User: What is the starting design, and how does it sit on its target?

Advisor: It is a nanobody against an antibiotic biosynthesis monooxygenase from Alphaproteobacteria.

Target sequence: MILERALITVKPGQAEAFKAAFALARPHIEGSKGCRKVEMRPGIENPEDFLLLVWWDMLEDHTVGFRQSDAFTQWRAILGPLFAAPPAVVHHEEPL

Starting nanobody: DVQLVESGGGLVQAGGSLRVSCAASGRTSSIEVVGWFRQAPGKEREFVAAIDTYYDNAYYADSVKGRFTISRDSAKNTVYLQMNSLKPEDTAVYYCAAVLDGLYSGRLTEKSFNYWGQGTQVTVSS

A model of the two together, with the target as the first chain:
């Protein structure tokens, strides 16, 4: 099991719109093969920064399965217009 | 690694248009973000536009919004910057930059990019 961590900056003034959009987008990623848990955390120091955490069974469930799916097409269509910059995406192994 | 080669710079009259291209070679499948920066004489290099490979979203500096369009041809590993309604203030060396998967910091600044082209001169005359 691996952790996807995405840092997301939304367009100025769009933090509340992004929260609403995430509620609509959430089922698409949660329903994806190998997805165990999804968290979206608004930033404290910068409320327009968001932390997305997704637990995947395998890296390829995210990087191939989800990224090539109709679910990703929906996810992108709902959230993408609100990004101020490309999300910074990395993955981590299990905790020590 | 990744090599970036810009082309299409030149001299153009104010109000005119120009298209610059950035051809990528090497580990192109690992590129996460491609950006354009520019540097006018005596100034710092500044962000112009970027496109990401995950969402295919374009991002623009306020000074170029509505005038410049960035696009990507993944089959040719090439990113284009269409520059319309050019102003003398757009005169600069234009640099293509790229960052690979897992290395992008989340900011569209010079330090976020690891690979740079040699630059192409764009000169806008009155």
């Amino acid at each position: 099991m691996i952790l996807e961590r995405a840092l997301i900056t939304v367009k100025p003034g769009q933090a509340e719109a992004f929260k609403a959009a995430f509620a609509l987008a959430r089922p698409h990623i949660e329903g994806s093969k190998g997805c165990r848990k999804v968290e979206m955390r608004p930033g404290i120091e910068n409320p327009e920064d968001f932390l997305l955490l997704v637990w995947w069974d395998m890296l390829e469930d995210h990087t191939v399965g989800f990224r090539q799916s109709d679910a990703f097409t929906q996810w992108r269509a709902i959230l993408g217009p609100l990004f101020a910059a490309p999300p910074a995406v990395v993955h981590h192994e299990e905790p020590l | 690694d990744v090599q970036l080669v810009e082309s299409g710079g030149g001299l153009v009259q104010a109000g005119g248009s120009l298209r610059v291209s950035c051809a990528a070679s090497g580990r192109t499948s690992s590129i996460e973000v491609v950006g354009w920066f520019r540097q006018a004489p005596g100034k710092e290099r500044e962000f112009v536009a970027a496109i990401d490979t995950y969402y295919d979203n374009a991002y623009y500096a306020d000074s170029v919004k509505g005038r410049f369009t960035i696009s990507r041809d993944s089959a040719k590993n090439t990113v284009y910057l269409q520059m319309n309604s050019l102003k003398p203030e757009d005169t600069a060396v234009y640099y293509c930059a790229a960052v690979l998967d897992g290395l992008y910091s989340g900011r569209l600044t010079e330090k976020s990019f690891n690979y740079w082209g040699q630059g192409t001169q764009v000169t806008v005359s009155s």

Numbering runs sequentially along each chain, not by an antibody scheme. All structures and binding effects here come from computation, not experiment.

The nanobody's Val33 in CDR1, Asp52 and Tyr59 in CDR2, and Tyr104 and Leu108 in CDR3 gather around Pro86 in a target loop. Tyr54 and Tyr55 of CDR2 reach the neighboring target helices. Each step mutates the parent, the best nanobody so far, and is judged against it.

User: What do Y54F and D101E do?

Advisor: Tyr54 rests against the target's Arg67, while Asp101 in CDR3 has no stable partner. The pair is predicted to be beneficial and becomes the parent. Phe54 contacts target His62, Arg67 and Phe72, with a backbone hydrogen bond to Arg67, and binder residues 55 to 57 gain hydrogen bonds to target Arg76. Glu101 stays unengaged. Dropping the hydroxyl may let the ring settle better, though neither mutation is tested alone.

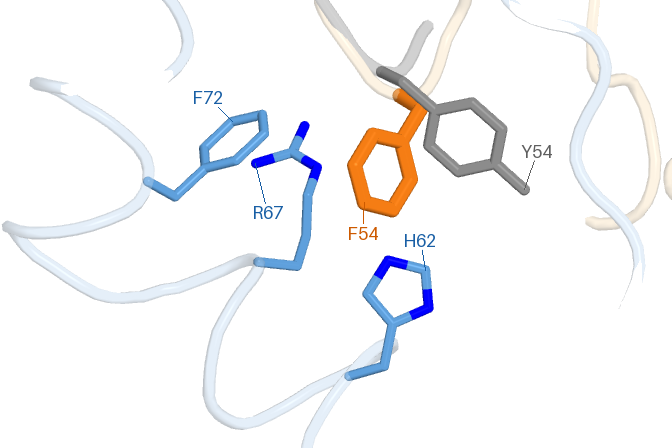
Y54F, with the old side chain gray, the new one orange, and target His62, Arg67 and Phe72 blue. Dashes in these pictures mark polar contacts in a single prediction; only those that persist from model to model count as bonds in the text.

User: What about E32L with Y104K?

Advisor: Glu32 in CDR1 grazes target residues 87 to 89. Tyr104 lies against target Pro86, Pro87 and Ala88 and hydrogen-bonds to the Pro86 backbone. These mutations are predicted to destabilize the complex strongly, so the parent stays. Leu32 holds no contact, and Lys104 only brushes target Leu7 and Ala88. A flexible, charged chain probably cannot replace a flat ring against prolines.

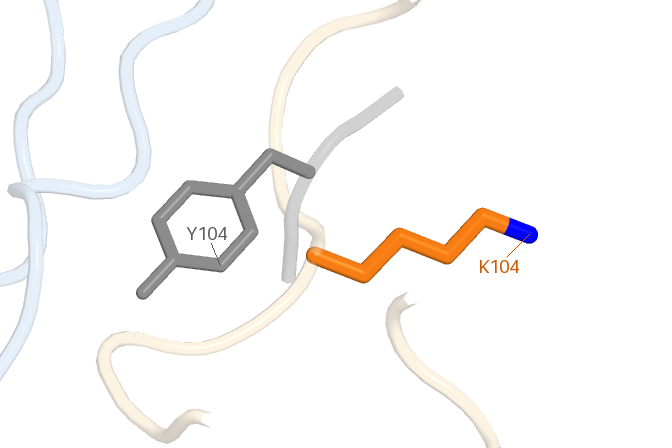
Y104K, with the old binder overlaid on the new pose and no target residue near enough to draw.

User: And F54Y with Y59F?

Advisor: Phe54 touches target His62, Arg67 and Phe72, and Tyr59 covers target Phe83 through Pro86. The combination is predicted to be deleterious and is dropped. Phe59 keeps the same neighbors, but Tyr54 retains only Arg67, and the binder's Asp56 and Asn57 lose their bonds to target Arg76. This fits a preference for phenylalanine at 54, although the missing hydroxyl at 59 could contribute.

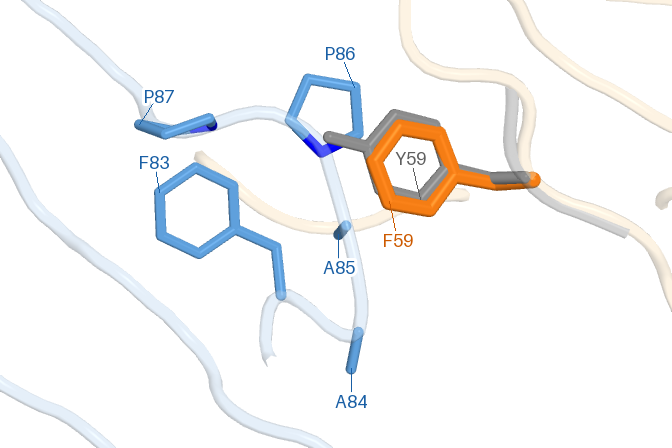
Y59F beside target Phe83, Ala84, Ala85, Pro86 and Pro87.

User: How do V33P and Y104E fare?

Advisor: Val33 and Tyr104 both lean on target Pro86, with the tyrosine extending to Ala88. The mutations are predicted to destabilize the complex, and neither is kept. Pro33 still meets Pro86, but Glu104 merely skims target Arg5, Leu7 and Ala88. Losing the ring's packing is a likely cost.

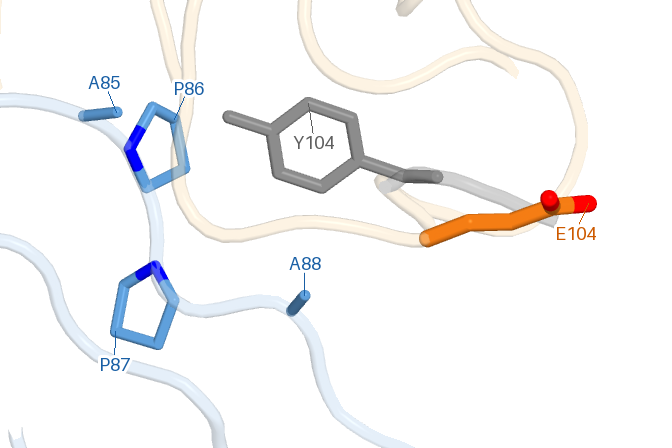
Y104E with target Ala85, Pro86, Pro87 and Ala88.

User: What happens with E32I and Y104I?

Advisor: Glu32 lightly touches the target segment that Tyr104 packs against. The predicted effect is strongly deleterious, leaving the parent unchanged. Ile32 finds no lasting partner, and Ile104 just reaches target Arg5 and Ala88. Hydrophobicity alone seems insufficient at 104, where tyrosine offers a broad face and a hydroxyl.

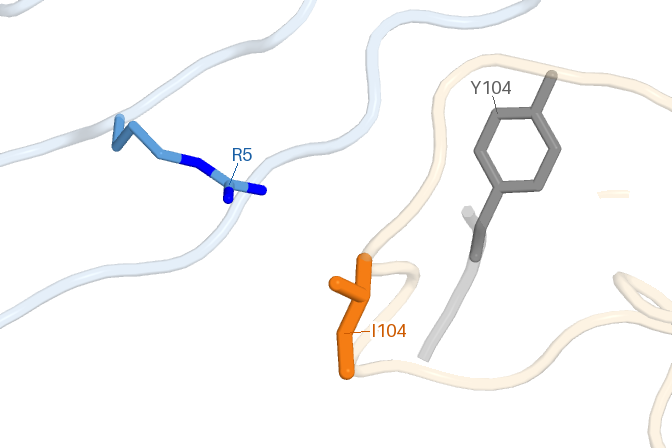
Y104I near target Arg5, with the old binder overlaid on the new pose.

User: What about D56R and Y59D?

Advisor: Asp56 in CDR2 hydrogen-bonds through its backbone to target Arg76, and Tyr59 spans target residues 83 to 86. This pair is predicted to be highly destabilizing and is discarded. No reliable pose emerges, so new contacts cannot be described. Plausibly, Arg56 repels Arg76 while Asp59 puts charge against a nonpolar loop.

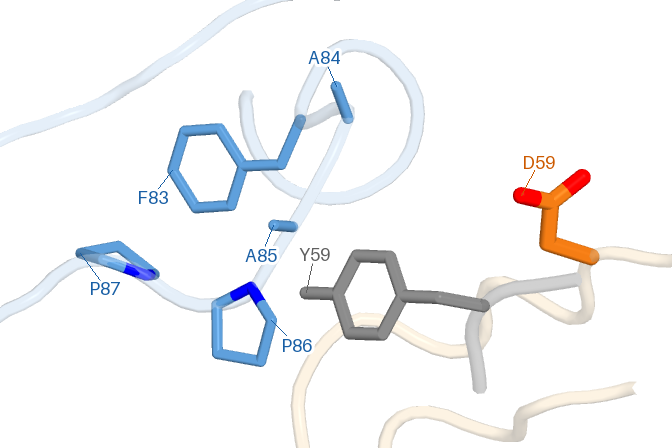
Y59D with target residues Phe83 through Pro87.

User: And G106M with L108I?

Advisor: In CDR3, Gly106 skims target Thr9, Ala85, Pro86 and Ala88, while Leu108 sits on Ala85 and Pro86. A large destabilization is predicted, so the parent stands. Met106 grazes target Leu7 and Ala88, and Ile108 shifts to Pro86 and Ala88. Added bulk at 106 or altered branching at 108 may displace the loop.

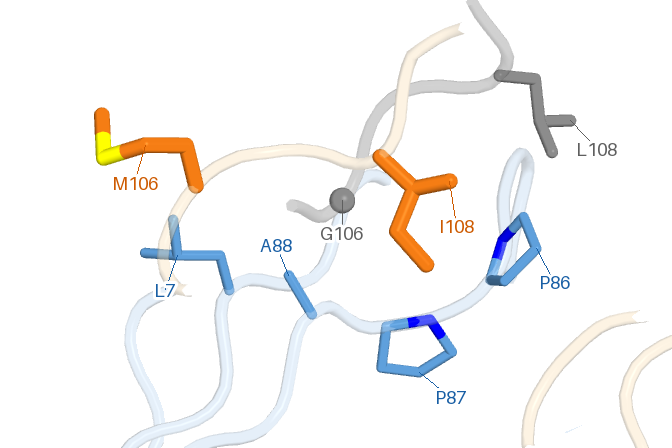
L108I and G106M with target Leu7, Pro86, Pro87 and Ala88, the old binder overlaid on the new pose.

User: What do T53D and Y55D do?

Advisor: Thr53 in CDR2 brushes target Arg67. Tyr55 nestles among target Phe72, Arg76, Phe83 and Pro87, hydrogen-bonding to Trp75 and, through its backbone, Arg76. The mutations are predicted to be deleterious and are not retained. Asp53 has no firm contact, while Asp55 and the binder's Asp52 form salt bridges with Arg76. These apparently fail to repay the loss of a ring from an aromatic pocket.

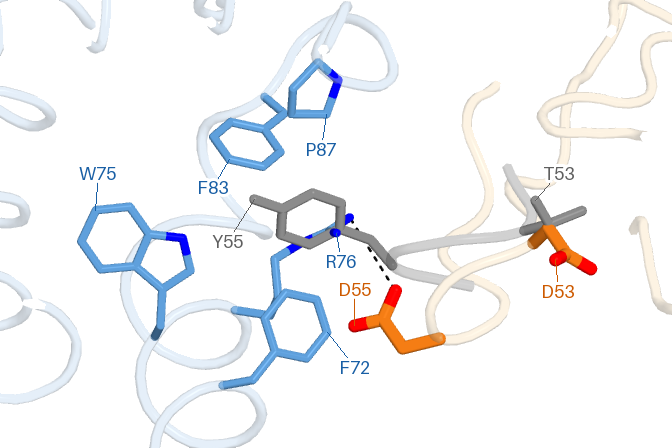
Y55D and T53D with target Phe72, Trp75, Arg76, Phe83 and Pro87.

User: How about N57D and L108V?

Advisor: Asn57 hydrogen-bonds to target Arg76, and Leu108 contacts target Ala85 and Pro86. Together the mutations are predicted to destabilize the complex greatly, and the parent remains. Asp57 makes a salt bridge with Arg76, but Val108 reaches only Ala85, and the binder's Tyr55 loses target Trp75 and Phe83. The lost contacts probably outweigh the new charge pair.

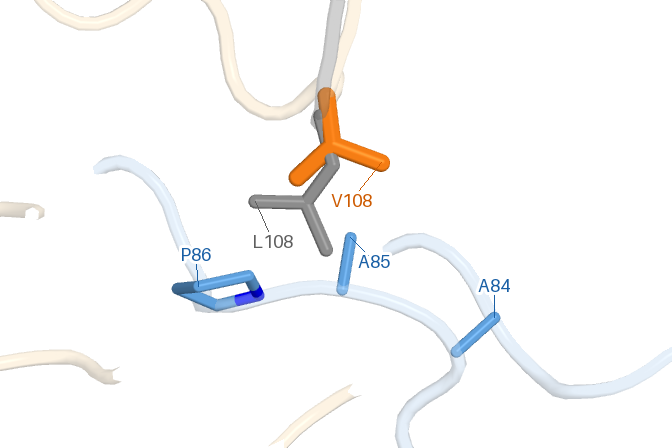
L108V beside target Ala84, Ala85 and Pro86.

User: And N57Y with L108G?

Advisor: Again, Asn57 starts on target Arg76, and Leu108 on Ala85 and Pro86. This version is predicted to be strongly deleterious and is set aside. Tyr57 packs against target Gly80 and bonds to its backbone, while Gly108 hardly touches Ala85. Removing the leucine likely uncovers part of the target loop.

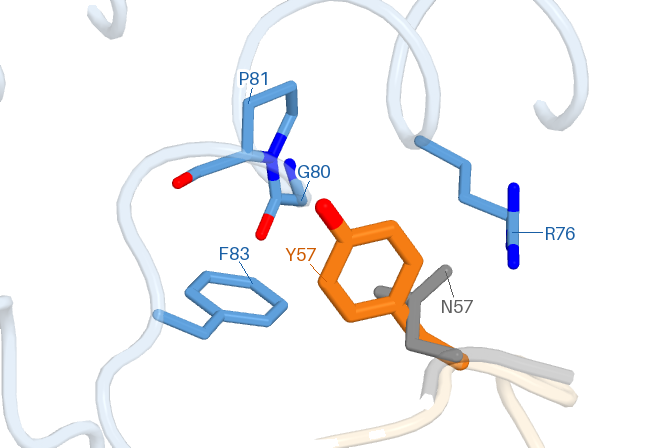
N57Y with target Arg76, Gly80, Pro81 and Phe83.

User: What happens with L103R and S105N?

Advisor: Both lie in CDR3, where Leu103 has no persistent target contact and Ser105 grazes target Ala88. The pair is predicted to stabilize the complex strongly and becomes the parent. Arg103 remains unengaged, and Asn105 still only grazes Ala88, so the contacts do not explain the gain. An effect on loop shape or solvent exposure is possible.

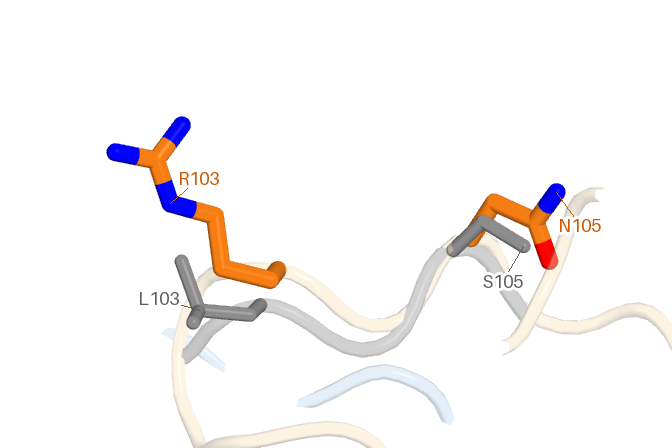
S105N and L103R, with no target residue near enough to draw.

User: What about E32H and K111S?

Advisor: Glu32 skims target residues 87 to 89, and Lys111 in CDR3 has no regular partner. The mutations are predicted to be beneficial, and both carry forward. His32 brushes target Pro86 and Pro87, while Ser111 stays free. CDR2 shifts: Phe54 gives up target His62 and Phe72 and moves its backbone bond from Arg67 to Arg76, Asp56 forms a salt bridge with Arg76, and Asn57 bonds to the target's Gly80 backbone. The benefit may be indirect and cannot be assigned to either mutation.

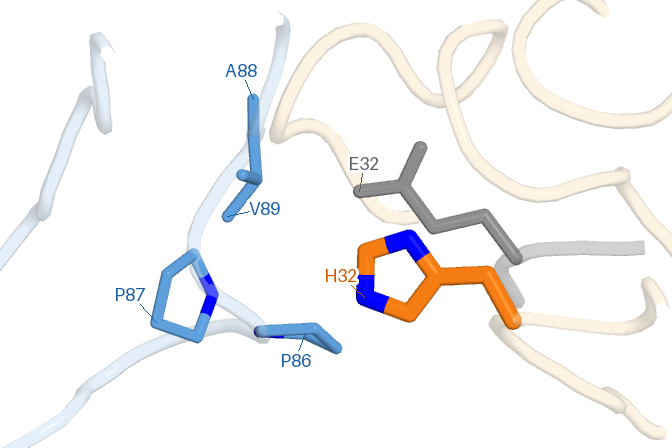
E32H with target Pro86, Pro87, Ala88 and Val89.

User: How do Y55F and N105Y fare?

Advisor: Tyr55 fills its pocket and hydrogen-bonds to target Trp75, while Asn105 lightly touches target Ala88. The prediction is strongly deleterious, so the parent is kept. Phe55 preserves most of the packing but loses that bond and target Pro87. Tyr105 only skims target Ala88 and Val90. The hydroxyl at 55 may matter, though bulk at 105 could also be responsible.

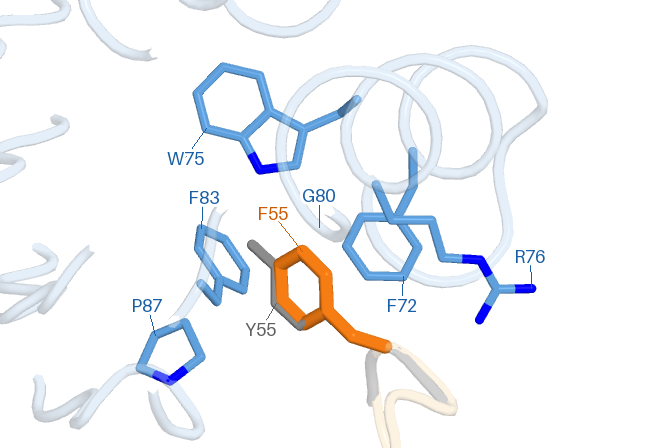
Y55F with target Phe72, Trp75, Arg76, Gly80, Phe83 and Pro87.

User: And E101R with G106R?

Advisor: In this parent, Glu101 forms a salt bridge with target Arg67, and Gly106 brushes target Ala85, Pro86 and Ala88. These mutations are predicted to destabilize the complex markedly and are dropped. Arg101 loses the bridge, as does the binder's Asp56 with target Arg76. Arg106 reaches target Leu7 and pairs with Asp49, but this apparently cannot offset the lost bridges or possible crowding.

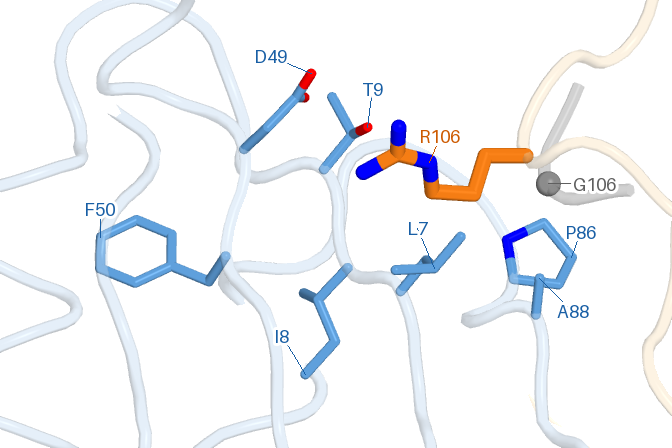
G106R with target residues including Leu7, Thr9, Asp49, Pro86 and Ala88.

User: What do Y55A and L108I do?

Advisor: Tyr55 contacts target Phe72, Trp75, Arg76, Phe83 and Pro87, and Leu108 rests on Ala85 and Pro86. A strongly deleterious effect is predicted, and the parent holds. Ile108 keeps both neighbors, whereas Ala55 touches only Arg76. The emptied pocket is the likelier cause, although isoleucine may also fit less well.

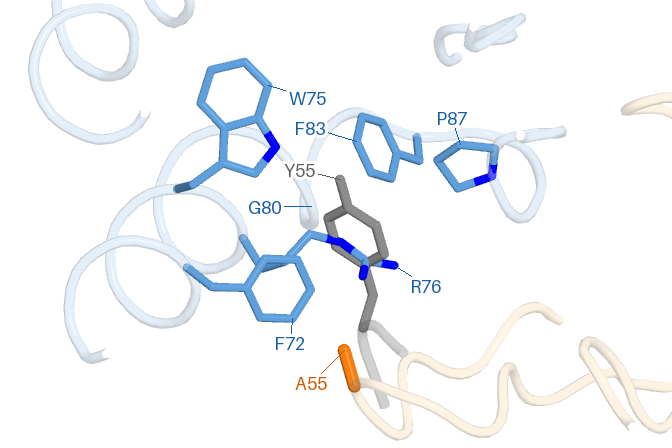
Y55A with target Phe72, Trp75, Arg76, Gly80, Phe83 and Pro87.

User: What about H32F and Y104T?

Advisor: His32 grazes target Pro86 and Pro87, while Tyr104 lies along Pro86 to Ala88. The pair is predicted to be very destabilizing and is not adopted. Phe32 packs against Pro86, and Thr104 bonds to the Pro87 backbone but loses the tyrosine's packing. A hydroxyl without the ring seems inadequate.

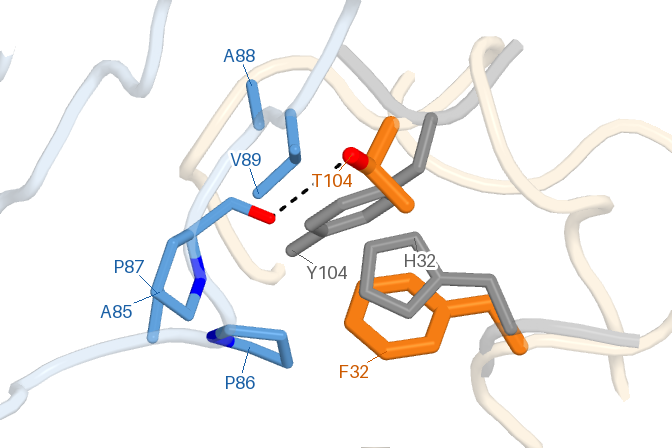
Y104T and H32F with target residues Ala85 through Val89.

User: And F54W with Y59D?

Advisor: Phe54 leans on target Arg67 and bonds through its backbone to Arg76, and Tyr59 covers target residues 83 to 86. The mutations are predicted to be highly deleterious, so the parent stays. Trp54 keeps its contacts and adds target Val89, but Asp59 retains only Ala85. Stripping the ring from 59 is the likelier problem, leaving tryptophan's own effect uncertain.

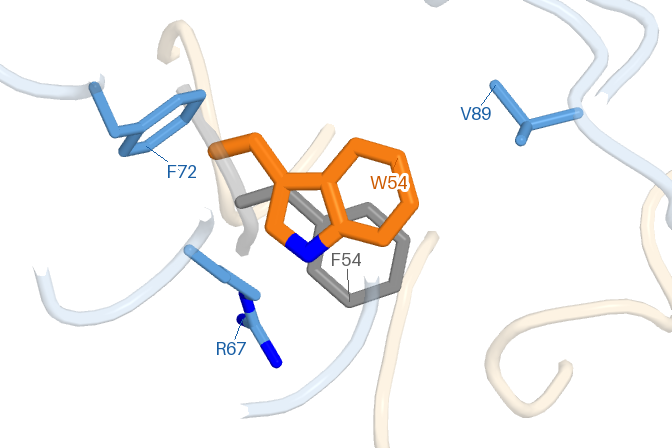
F54W with target Arg67, Phe72 and Val89.

User: How about D52F and L108M?

Advisor: Asp52 and Leu108 both contact target Pro86, and the leucine also meets Ala85. A large destabilization is predicted, and neither mutation is kept. The pose is too uncertain to read contacts from. Phenylalanine may crowd the space around Pro86, but methionine's part is unresolved.

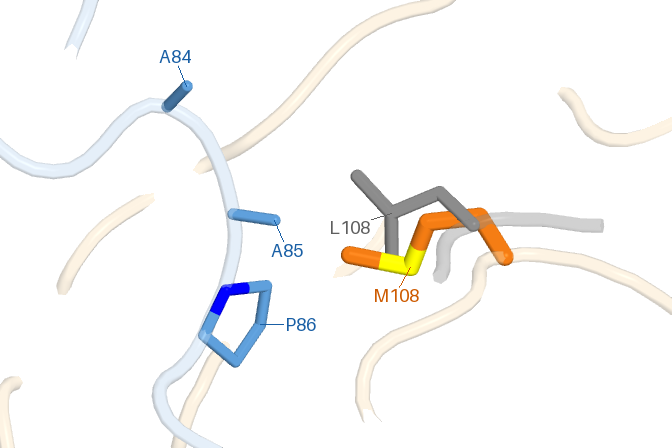
L108M beside target Ala84, Ala85 and Pro86.

User: Which design comes out best overall?

Advisor: The one carrying E32H, Y54F, D101E, L103R, S105N and K111S. It is predicted to be much more favorable than the start, with a confidently modelled interface.

Final nanobody: DVQLVESGGGLVQAGGSLRVSCAASGRTSSIHVVGWFRQAPGKEREFVAAIDTFYDNAYYADSVKGRFTISRDSAKNTVYLQMNSLKPEDTAVYYCAAVLEGRYNGRLTESSFNYWGQGTQVTVSS

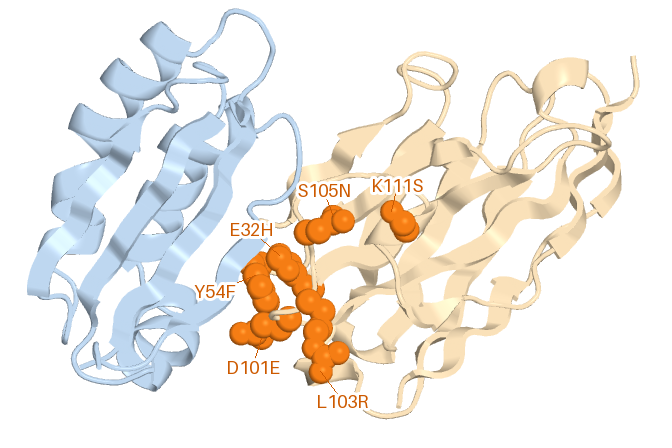
The final complex, with the target pale blue, the binder pale orange, and side chains that differ from the start as orange spheres.

User: What does this target want from a binder?

Advisor: The predictions favor close packing over the target's nonpolar stretch from Phe83 to Ala88, using the binder's Tyr59, Tyr104 and Leu108, with compact Val33 and Asp52 beside target Pro86. They also favor tyrosine at 55, whose ring sits between target Phe72 and Phe83 and whose hydroxyl can bond to Trp75.

Around that core, the preferred design places Phe54 against target Arg67, acidic Glu101 and Asp56 opposite target Arg67 and Arg76, and Asn57 by the target's Gly80 backbone. It keeps glycine at 106 and carries polar residues at 32, 103, 105 and 111, whose roles the contacts leave unclear.

The predictions argue against replacing the tyrosines at 55, 59 and 104, reshaping Leu108, adding bulk at 52 or 106, putting arginine opposite the target's arginines, or trading packing for a salt bridge. Because the mutations come in pairs, these single-position preferences remain inferences.